# A minibinder against palmitoyl-protein thioesterase 2

The binder covers a surface of helices and loops on palmitoyl-protein thioesterase 2 from Clupeocephala, where aliphatic and aromatic side chains lie among lysines and arginines. All structures and binding outcomes here are predicted by computation rather than measured in a laboratory.

Target sequence: MRRCCCTRSLSQRNCGQTRLLWTLLGSCFLSTVFGYKPVVVVHGLFDSSADFTDLNQFINQSHPGTNVSVIDLFDRSASLLPLWKQVEGFKEAIYPIMQNSADGVNLICYSQGGLICRGILSVLPDHNVHSFISLSSPQAGQYGDTDYLKYLFPKFVKSNIYRVCYTSLGQRISICNYWNDPHHREMYVNSSDYLALLNNERPHPNSTVWKENFLRIKKLVLIGGPDDGVIMPWQSSHFGFYDDNETVVEMKYQDVSAAHSPFPDPEFPLLHGQAGNVIVFCFVFFKEWINKQNTVITVMAVNSAKTPS

Starting binder, 73 residues: MREEVKEWLDALREVYGKDFEVKELSPNFAVLVFYGDEKTYEMHLFWDDDDDDDDIEIDIRIYDKNGNLIRRF

Here is the predicted structure of the unmutated complex.
């Protein structure tokens, strides 16, 4: 949510009066006067819709009347299906919810679900998502042992996984769609059927359209932290990733032009901290649910040339 | 056997060596076994051989040293 240049609060006569009024009333009052946008939840790898019952409960208790839809698709082992297949299925389930909500919807997308949501937002030219909230999602990829991967695969050694993933059959497995081995970058760029395309690391005829569709959101919230235990490097949740020495290079220090980025320009403004009622609402519930002490939140205003200045 | 399946199985053999075995292989499914120190992993894979966009359905079963099923995904 952006600041208005006008100084008087609660007055409908000020510059950007609707925006300023709702910002100042939003901490306690906005949510009770106008209701809440429907919330759509997309789960992560090996999850099911049942894993989000507590989140649904917290939303309904804190903001009564909020419609929460946790999409019941691609549960458990079905979450290993190719990400483009999952995008189609989730899109077909979510699009009617968008159409029935003229004022828009909010997306909360966890882990692998955050990559699925990027695909949905990229392929729907008429989506009406206001805020996209990405929780511990491997937005720049995955390279590392998590408890999840070590439990599922015997003798998992991250340095060898590229041999399996960077094959045509390997790309039919969701994890391999975003496995990003920093020591085999050319193989990743050439083999990834999903993440390298969406992050514009390999040329694709739809890259421009995908970027335009994604940027129709009003707010992007990236949530992650060093203790999440889900994503390695955890900075991938904020588009940071390893260089050749496995040293994390944050997004702002990467040599990426606007044409090679999902963002509007190379000097895309980054807002750290919390903004708007949706962010505060999700942040409170997810902090306990994620069980993390060092959560990092990045908030970006996407749809305006008038950033807080 | 399709070339994509052969390529992938060769990659698995290279990664896992003697700790990997193909128990069954058909045009539409495979049963792969991975031997860990204390657990045995079976992957049951299914796909449609005639559809390039066909998805791989995966069923993972994990057994202890005594052959008891510990977990299934």
């Amino acid at each position: 949510m952006r600041r208005c240049c006008c100084t008087r609060s609660l007055s409908q006569r000020n510059c950007g009066q609707t925006r300023l009024l709702w910002t100042l009333l939003g901490s306690c009052f906005l949510s009770t006067v106008f209701g809440y946008k429907p919330v759509v939840v997309v789960h992560g790898l090996f999850d099911s819709s049942a894993d989000f019952t507590d989140l649904n409960q917290f939303i309904n208790q804190s903001h009564p009347g909020t419609n929460v839809s946790v999409i019941d698709l691609f549960d458990r082992s079905a979450s290993l299906l190719p990400l483009w297949k999952q995008v189609e299925g989730f899109k077909e389930a979510i699009y009617p919810i968008m159409q029935n909500s003229a004022d828009g919807v909010n997306l909360i997308c966890y882990s692998q679900g955050g990559l699925i949501c990027r695909g949905i937002l990229s392929v729907l030219p008429d989506h009406n998502v206001h805020s996209f909230i990405s929780l511990s999602s491997p937005q720049a990829g995955q390279y590392g042992d998590t408890d999840y991967l070590k439990y599922l695969f015997p003798k998992f050694v991250k340095s060898n996984i590229y041999r399996v993933c960077y094959t045509s059959l390997g790309q039919r497995i969701s994890i391999c769609n975003y496995w990003n081995d920093p020591h085999h970058r050319e193989m990743y760029v050439n083999s990834s059927d999903y993440l390298a395309l969406l992050n514009n690391e390999r040329p694709h005829p739809n890259s421009t359209v995908w970027k335009e569709n994604f940027l129709r959101i009003k707010k992007l919230v990236l949530i992650g932290g060093p203790d999440d235990g889900v994503i390695m490097p955890w900075q991938s949740s904020h588009f940071g990733f390893y260089d050749d020495n496995e040293t994390v290079v944050e997004m702002k220090y990467q040599d990426v032009s606007a044409a090679h980025s999902p963002f509007p320009d190379p000097e895309f403004p980054l807002l750290h901290g919390q903004a708007g009622n949706v962010i505060v609402f999700c942040f409170v519930f997810f902090k306990e649910w994620i069980n993390k002490q060092n959560t990092v939140i990045t908030v970006m205003a996407v749809n305006s040339a008038k950033t807080p200045s | 056997m399709r070339e994509e399946v052969k390529e992938w199985l060769d990659a698995l053999r290279e990664v896992y060596g003697k700790d990997f075995e193909v128990k069954e292989l058909s045009p539409n499914f495979a049963v792969l076994v991975f031997y860990g120190d204390e657990k045995t992993y079976e992957m049951h894979l299914f796909w449609d051989d005639d559809d390039d966009d066909d998805d791989i359905e995966i069923d993972i079963r994990i057994y202890d040293k005594n052959g008891n099923l510990i977990r299934r995904f």

Each mutant is made from the running best and compared with it. All mutations are in the binder.

## The helix, the strands and the acidic loop

The first mutant combines p.Ile56Val and p.Arg71Lys. Binder Ile56, at the end of an aspartate-rich loop, rests on target Leu169 and Arg172, while binder Arg71, in the fifth strand, lies against target Tyr151. The mutant ranks about level with the start and is not kept. Val56 retains only Arg172 and Lys71 grazes Tyr151. New contacts, from binder Glu4 to target Leu169 and binder Phe73 to target Ser77, may offset these losses.

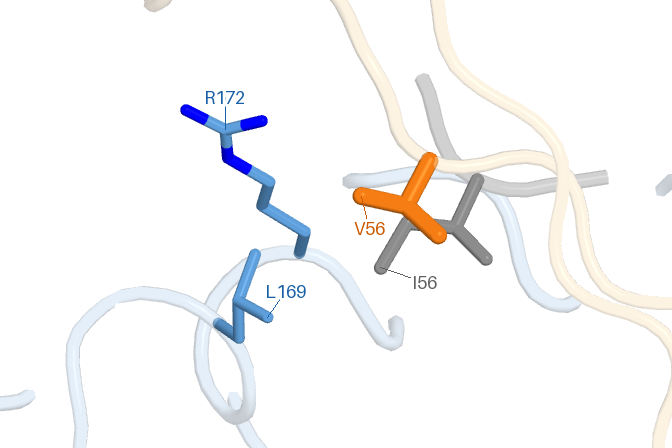
Mutation p.Ile56Val beside target Leu169 and Arg172, with the old side chain gray, the new one orange and target residues blue. Here and below, any dashes link polar atoms that lie close in one sampled model; only those that persist from model to model count as bonds in the text.

Next, p.Glu14Met replaces a helix glutamate that forms a salt bridge with target Arg163, and p.Arg71Gly removes the side chain lying on target Tyr151. This pair ranks far lower and is dropped. The binder can no longer be placed reliably. Loss of the charge pair or a strand loosened by glycine could be responsible.

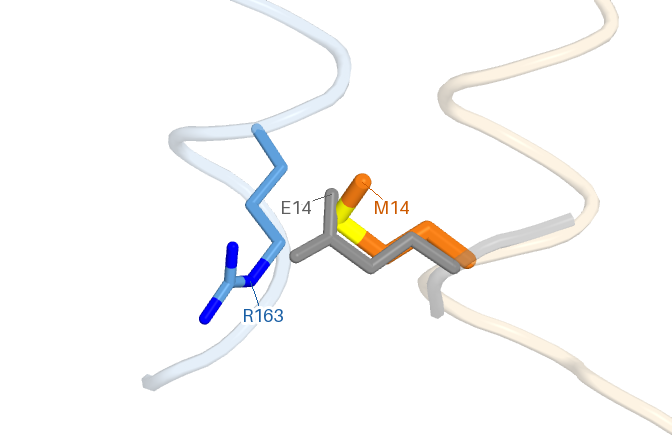
Mutation p.Glu14Met with target Arg163.

Three strand mutations come together in p.Tyr35Phe, p.Lys39Arg and p.Ile58Arg. Binder Tyr35 and Lys39 skim target Lys155 and Tyr151, respectively, and Ile58 sits against target Leu80 and Ile173. By the score, the mutant is far inferior, and it is discarded. Its placement is uncertain. Forcing a charge against aliphatic side chains at position 58 is a plausible cause, though it is not tested alone.

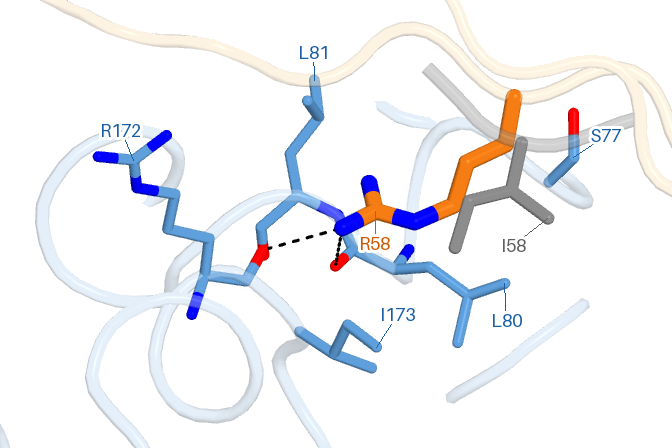
Mutation p.Ile58Arg among target Ser77, Leu80, Leu81, Arg172 and Ile173.

Mutation p.Lys6Leu changes a helix residue with no lasting target contact. The ranking is essentially unchanged, and the start remains the running best. Leucine also stays clear of the target. Binder Arg2 leaves the like charge of target Arg172 while binder Glu7 loses target Thr167, changes that may cancel.

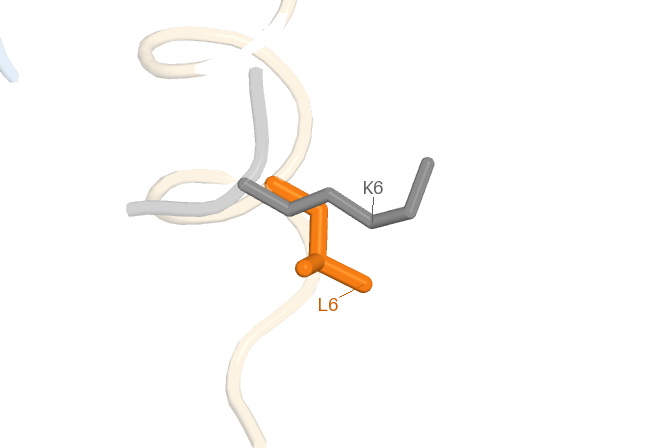
Mutation p.Lys6Leu, with no target residue near enough to draw.

Tried alone, p.Ile56Val shortens the side chain touching target Leu169 and Arg172. It ranks alongside the running best and is set aside. Valine again keeps only Arg172, and binder Asp52 loses its backbone hydrogen bond to that arginine. Reaching Leu169 from here appears dispensable.

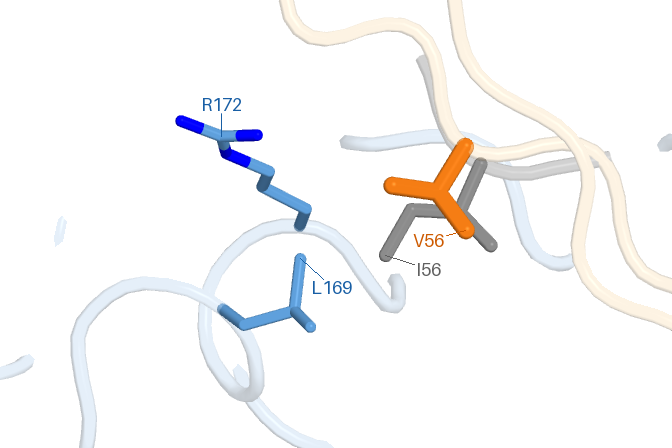
Mutation p.Ile56Val with target Leu169 and Arg172.

In the fourth strand, p.Ile60Val trims a residue that only brushes target Leu80 and Leu152. The result is comparable by the score, so isoleucine stays. Val60 has no steady contact, and the bond from binder Asp52 to target Arg172 again disappears. Both interactions probably contribute little.

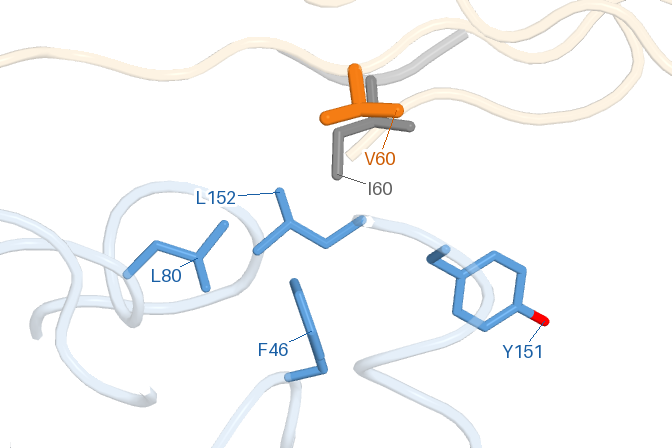
Mutation p.Ile60Val with target Phe46, Leu80, Tyr151 and Leu152.

Mutation p.Asp54Asn neutralizes a loop residue whose backbone hydrogen-bonds to target Arg172. It ranks about the same and is not carried forward. The bond survives, as expected of a main-chain interaction. Elsewhere, binder Phe73 gains packing and a backbone hydrogen bond with target Ser77, while binder Arg2 and Asp52 disengage from Arg172.

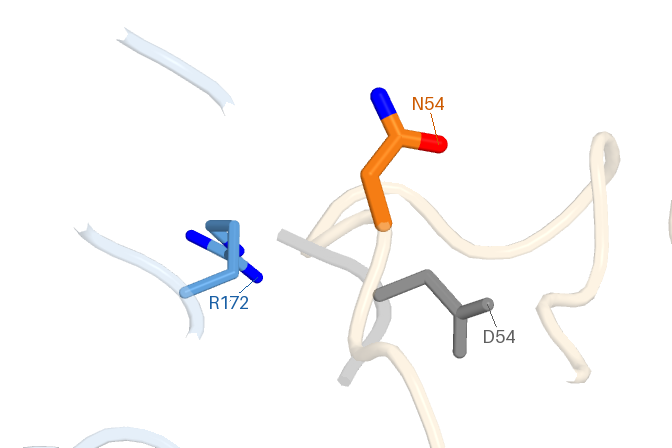
Mutation p.Asp54Asn with target Arg172.

## Around target Val164, Leu169 and Ile173

Mutations p.Leu12Tyr and p.Ile56Glu alter a helix leucine resting on target Val164 and the loop isoleucine on target Leu169 and Arg172. The mutant ranks much lower and is rejected. No dependable binding arrangement emerges. Tyrosine may crowd Val164, or glutamate may suit Leu169 poorly while adding charge to an already acidic loop.

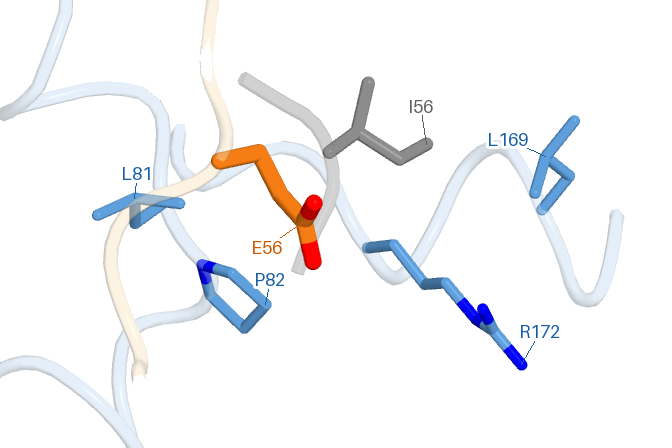
Mutation p.Ile56Glu laid onto the earlier design's pose, with target Leu81, Pro82, Leu169 and Arg172.

In the helix, p.Glu4Ala accompanies p.Trp8Tyr. Binder Glu4 lightly touches target Ser168 and Leu169, while Trp8 covers target Val164, Leu169 and Ile173 and hydrogen-bonds to the Val164 backbone. Superior by the score, this mutant becomes the running best. Ala4 settles on Leu169, and Tyr8 gives up the hydrogen bond but keeps the packing and adds target Gly170. Binder Tyr16 loses target Pro154, and binder Arg2 leaves target Arg172. Smaller side chains may seat the helix more snugly, though neither mutation can be credited alone.

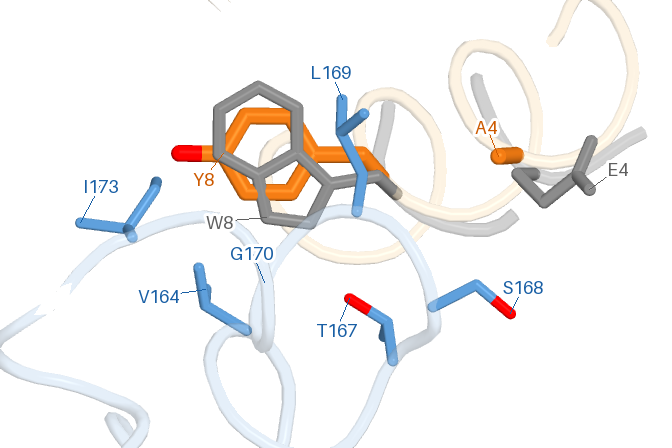
Mutations p.Trp8Tyr and p.Glu4Ala with target Val164, Thr167, Ser168, Leu169, Gly170 and Ile173.

Another mutant carries p.Phe34Tyr, p.Tyr35Ala and p.Ile58Thr. Binder Phe34 lies on target Pro154, Tyr35 grazes target Lys155, and Ile58 meets target Leu80 and Ile173 with a backbone hydrogen bond to Ser77. The combination ranks far lower and is dropped. Tyr34 keeps Pro154, but Ala35 and Thr58 make no stable contact. As with arginine earlier, the result suggests that position 58 needs a hydrophobic side chain, although both mutants carry other changes.

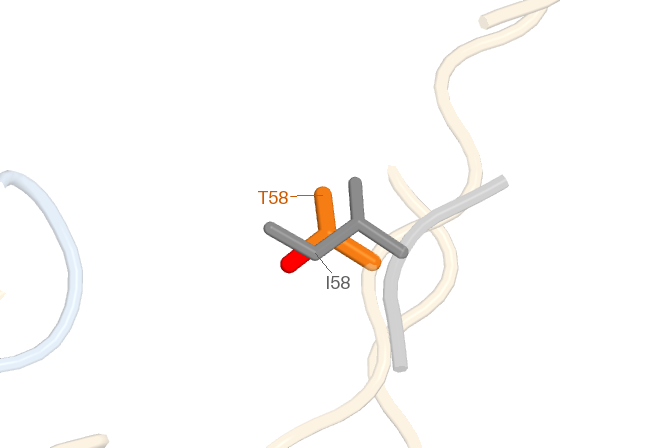
Mutation p.Ile58Thr with the old binder laid onto the new pose and no target residue near enough to draw.

Mutation p.Asp55Phe replaces a loop aspartate salt-bridged to target Lys85. It ranks higher and is carried forward. The ring lies against target Leu169, Arg172 and Ile173, and binder Ile58 gains target Leu81. Binder Ile56 loses its packing, and Asp54 its bond to Arg172. Covering nonpolar surface appears to be worth more here than the salt bridge.

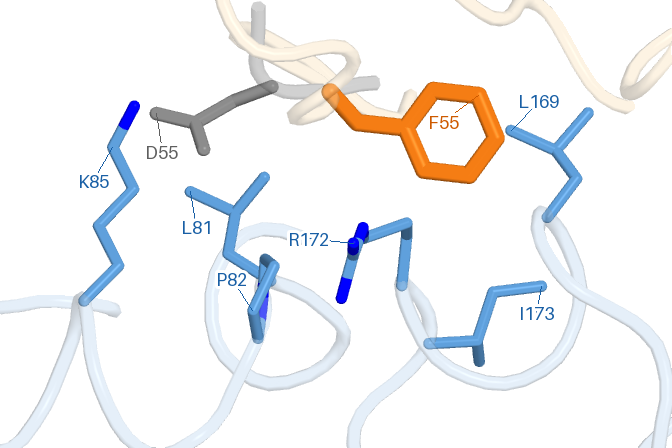
Mutation p.Asp55Phe with target Leu81, Pro82, Lys85, Leu169, Arg172 and Ile173.

## Around target Tyr151, Pro154 and Lys155

Mutations p.Phe34Ile and p.Asp53Glu change the strand residue on target Pro154 and a loop residue now salt-bridged to target Arg172. The pair is inferior by the score and is not kept. Ile34 still meets Pro154, but Glu53 has no steady partner, and binder Phe55 shifts from target Leu169 and Arg172 to Lys85. The lost bridge or the loss of an aromatic face against proline could explain the decline.

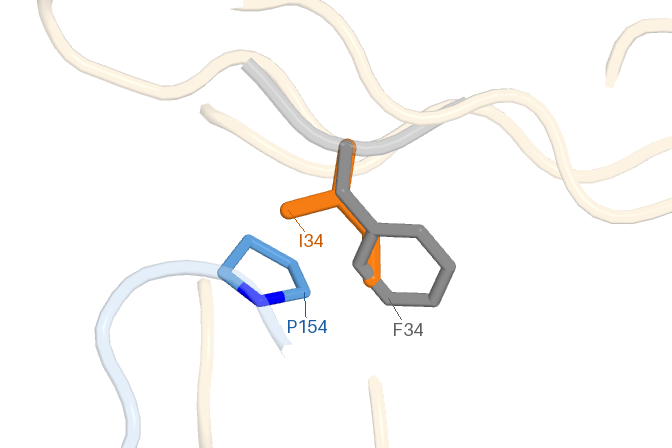
Mutation p.Phe34Ile with target Pro154.

In the second and third strands, p.Gly36Asp and p.Met43His replace a glycine just within reach of target Lys155 and a methionine with no consistent contact. Together they rank higher, giving a new running best. Asp36 lies against Lys155, while His43 hydrogen-bonds to the backbone of target Tyr151 and touches Leu152. Binder Tyr16 regains target Pro154, though binder Asp37 loses its salt bridge to Lys155. A polar partner for the target backbone and an acid near lysine may both help.

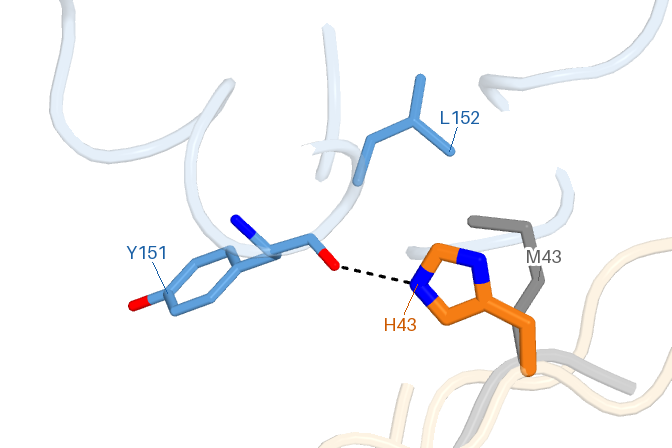
Mutation p.Met43His with target Tyr151 and Leu152.

The next mutant joins p.Asp54Ser, p.Ile62Val and p.Phe73Leu. Binder Asp54 bonds through its backbone to target Arg172, and Ile62, in the fourth strand, touches target Tyr151. The binder's terminal Phe73 covers target Phe46 and Tyr151, with a backbone hydrogen bond to Ser77. The trio proves superior by the score and is retained. All three positions keep their partners, so their contacts do not explain the gain. The salt bridge from binder Asp37 to target Lys155 returns.

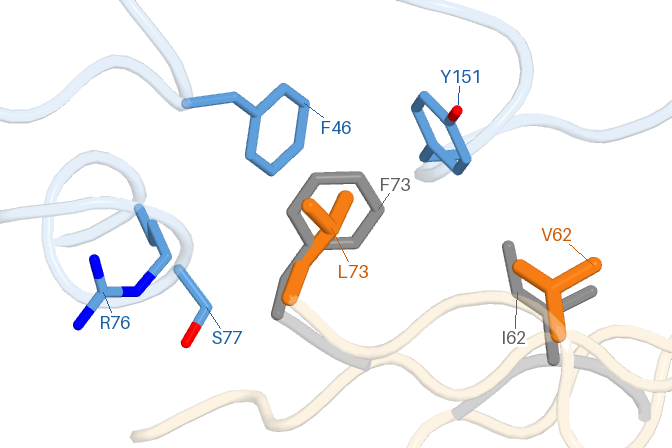
Mutations p.Phe73Leu and p.Ile62Val with target Phe46, Arg76, Ser77 and Tyr151.

Mutation p.Asp37Tyr replaces that loop aspartate paired with target Lys155. The mutant ranks about even, leaving the running best unchanged. Tyr37 makes no persistent contact, suggesting that this bridge adds little.

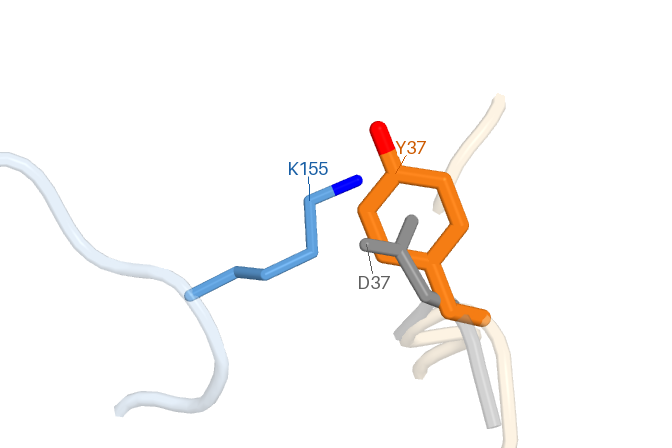
Mutation p.Asp37Tyr with target Lys155.

## The whole interface

The overall best carries p.Glu4Ala, p.Trp8Tyr, p.Gly36Asp, p.Met43His, p.Asp54Ser, p.Asp55Phe, p.Ile62Val and p.Phe73Leu. It ranks far higher than the start, and its interface is predicted with confidence.

Final binder: MREAVKEYLDALREVYGKDFEVKELSPNFAVLVFYDDEKTYEHHLFWDDDDDDSFIEIDIRVYDKNGNLIRRL

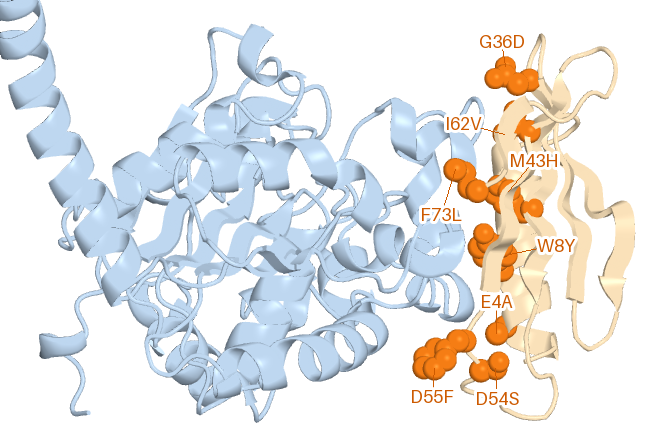
The final complex, with the target pale blue, the binder pale orange and side chains that differ from the start as orange spheres.

The predictions favor nonpolar coverage of target Val164, Leu169 and Ile173, with a small residue at binder position 4, tyrosine at 8 and aliphatic residues at 12 and 58, the last also reaching target Leu80. They prefer phenylalanine to aspartate at binder position 55, although the ring's partners vary and it ends up on target Pro82 and Lys85.

Along the rest of the site, the favored design sets aromatic Tyr16, Phe34 and Tyr41 around target Pro154, and aliphatic Ile60, Val62 and Leu73 around target Tyr151. Binder His43 supplies a hydrogen bond to the Tyr151 backbone, while binder acids at 14 and 36 face target Arg163 and Lys155.

The predictions tolerate leucine at binder position 6, tyrosine at 37 and valine at 56 or 60. They disfavor mutants with a polar or charged residue at 58, and those pairing Tyr12 with Glu56, Met14 with Gly71, or Ile34 with Glu53. Each of these warnings rests on mutations made in combination.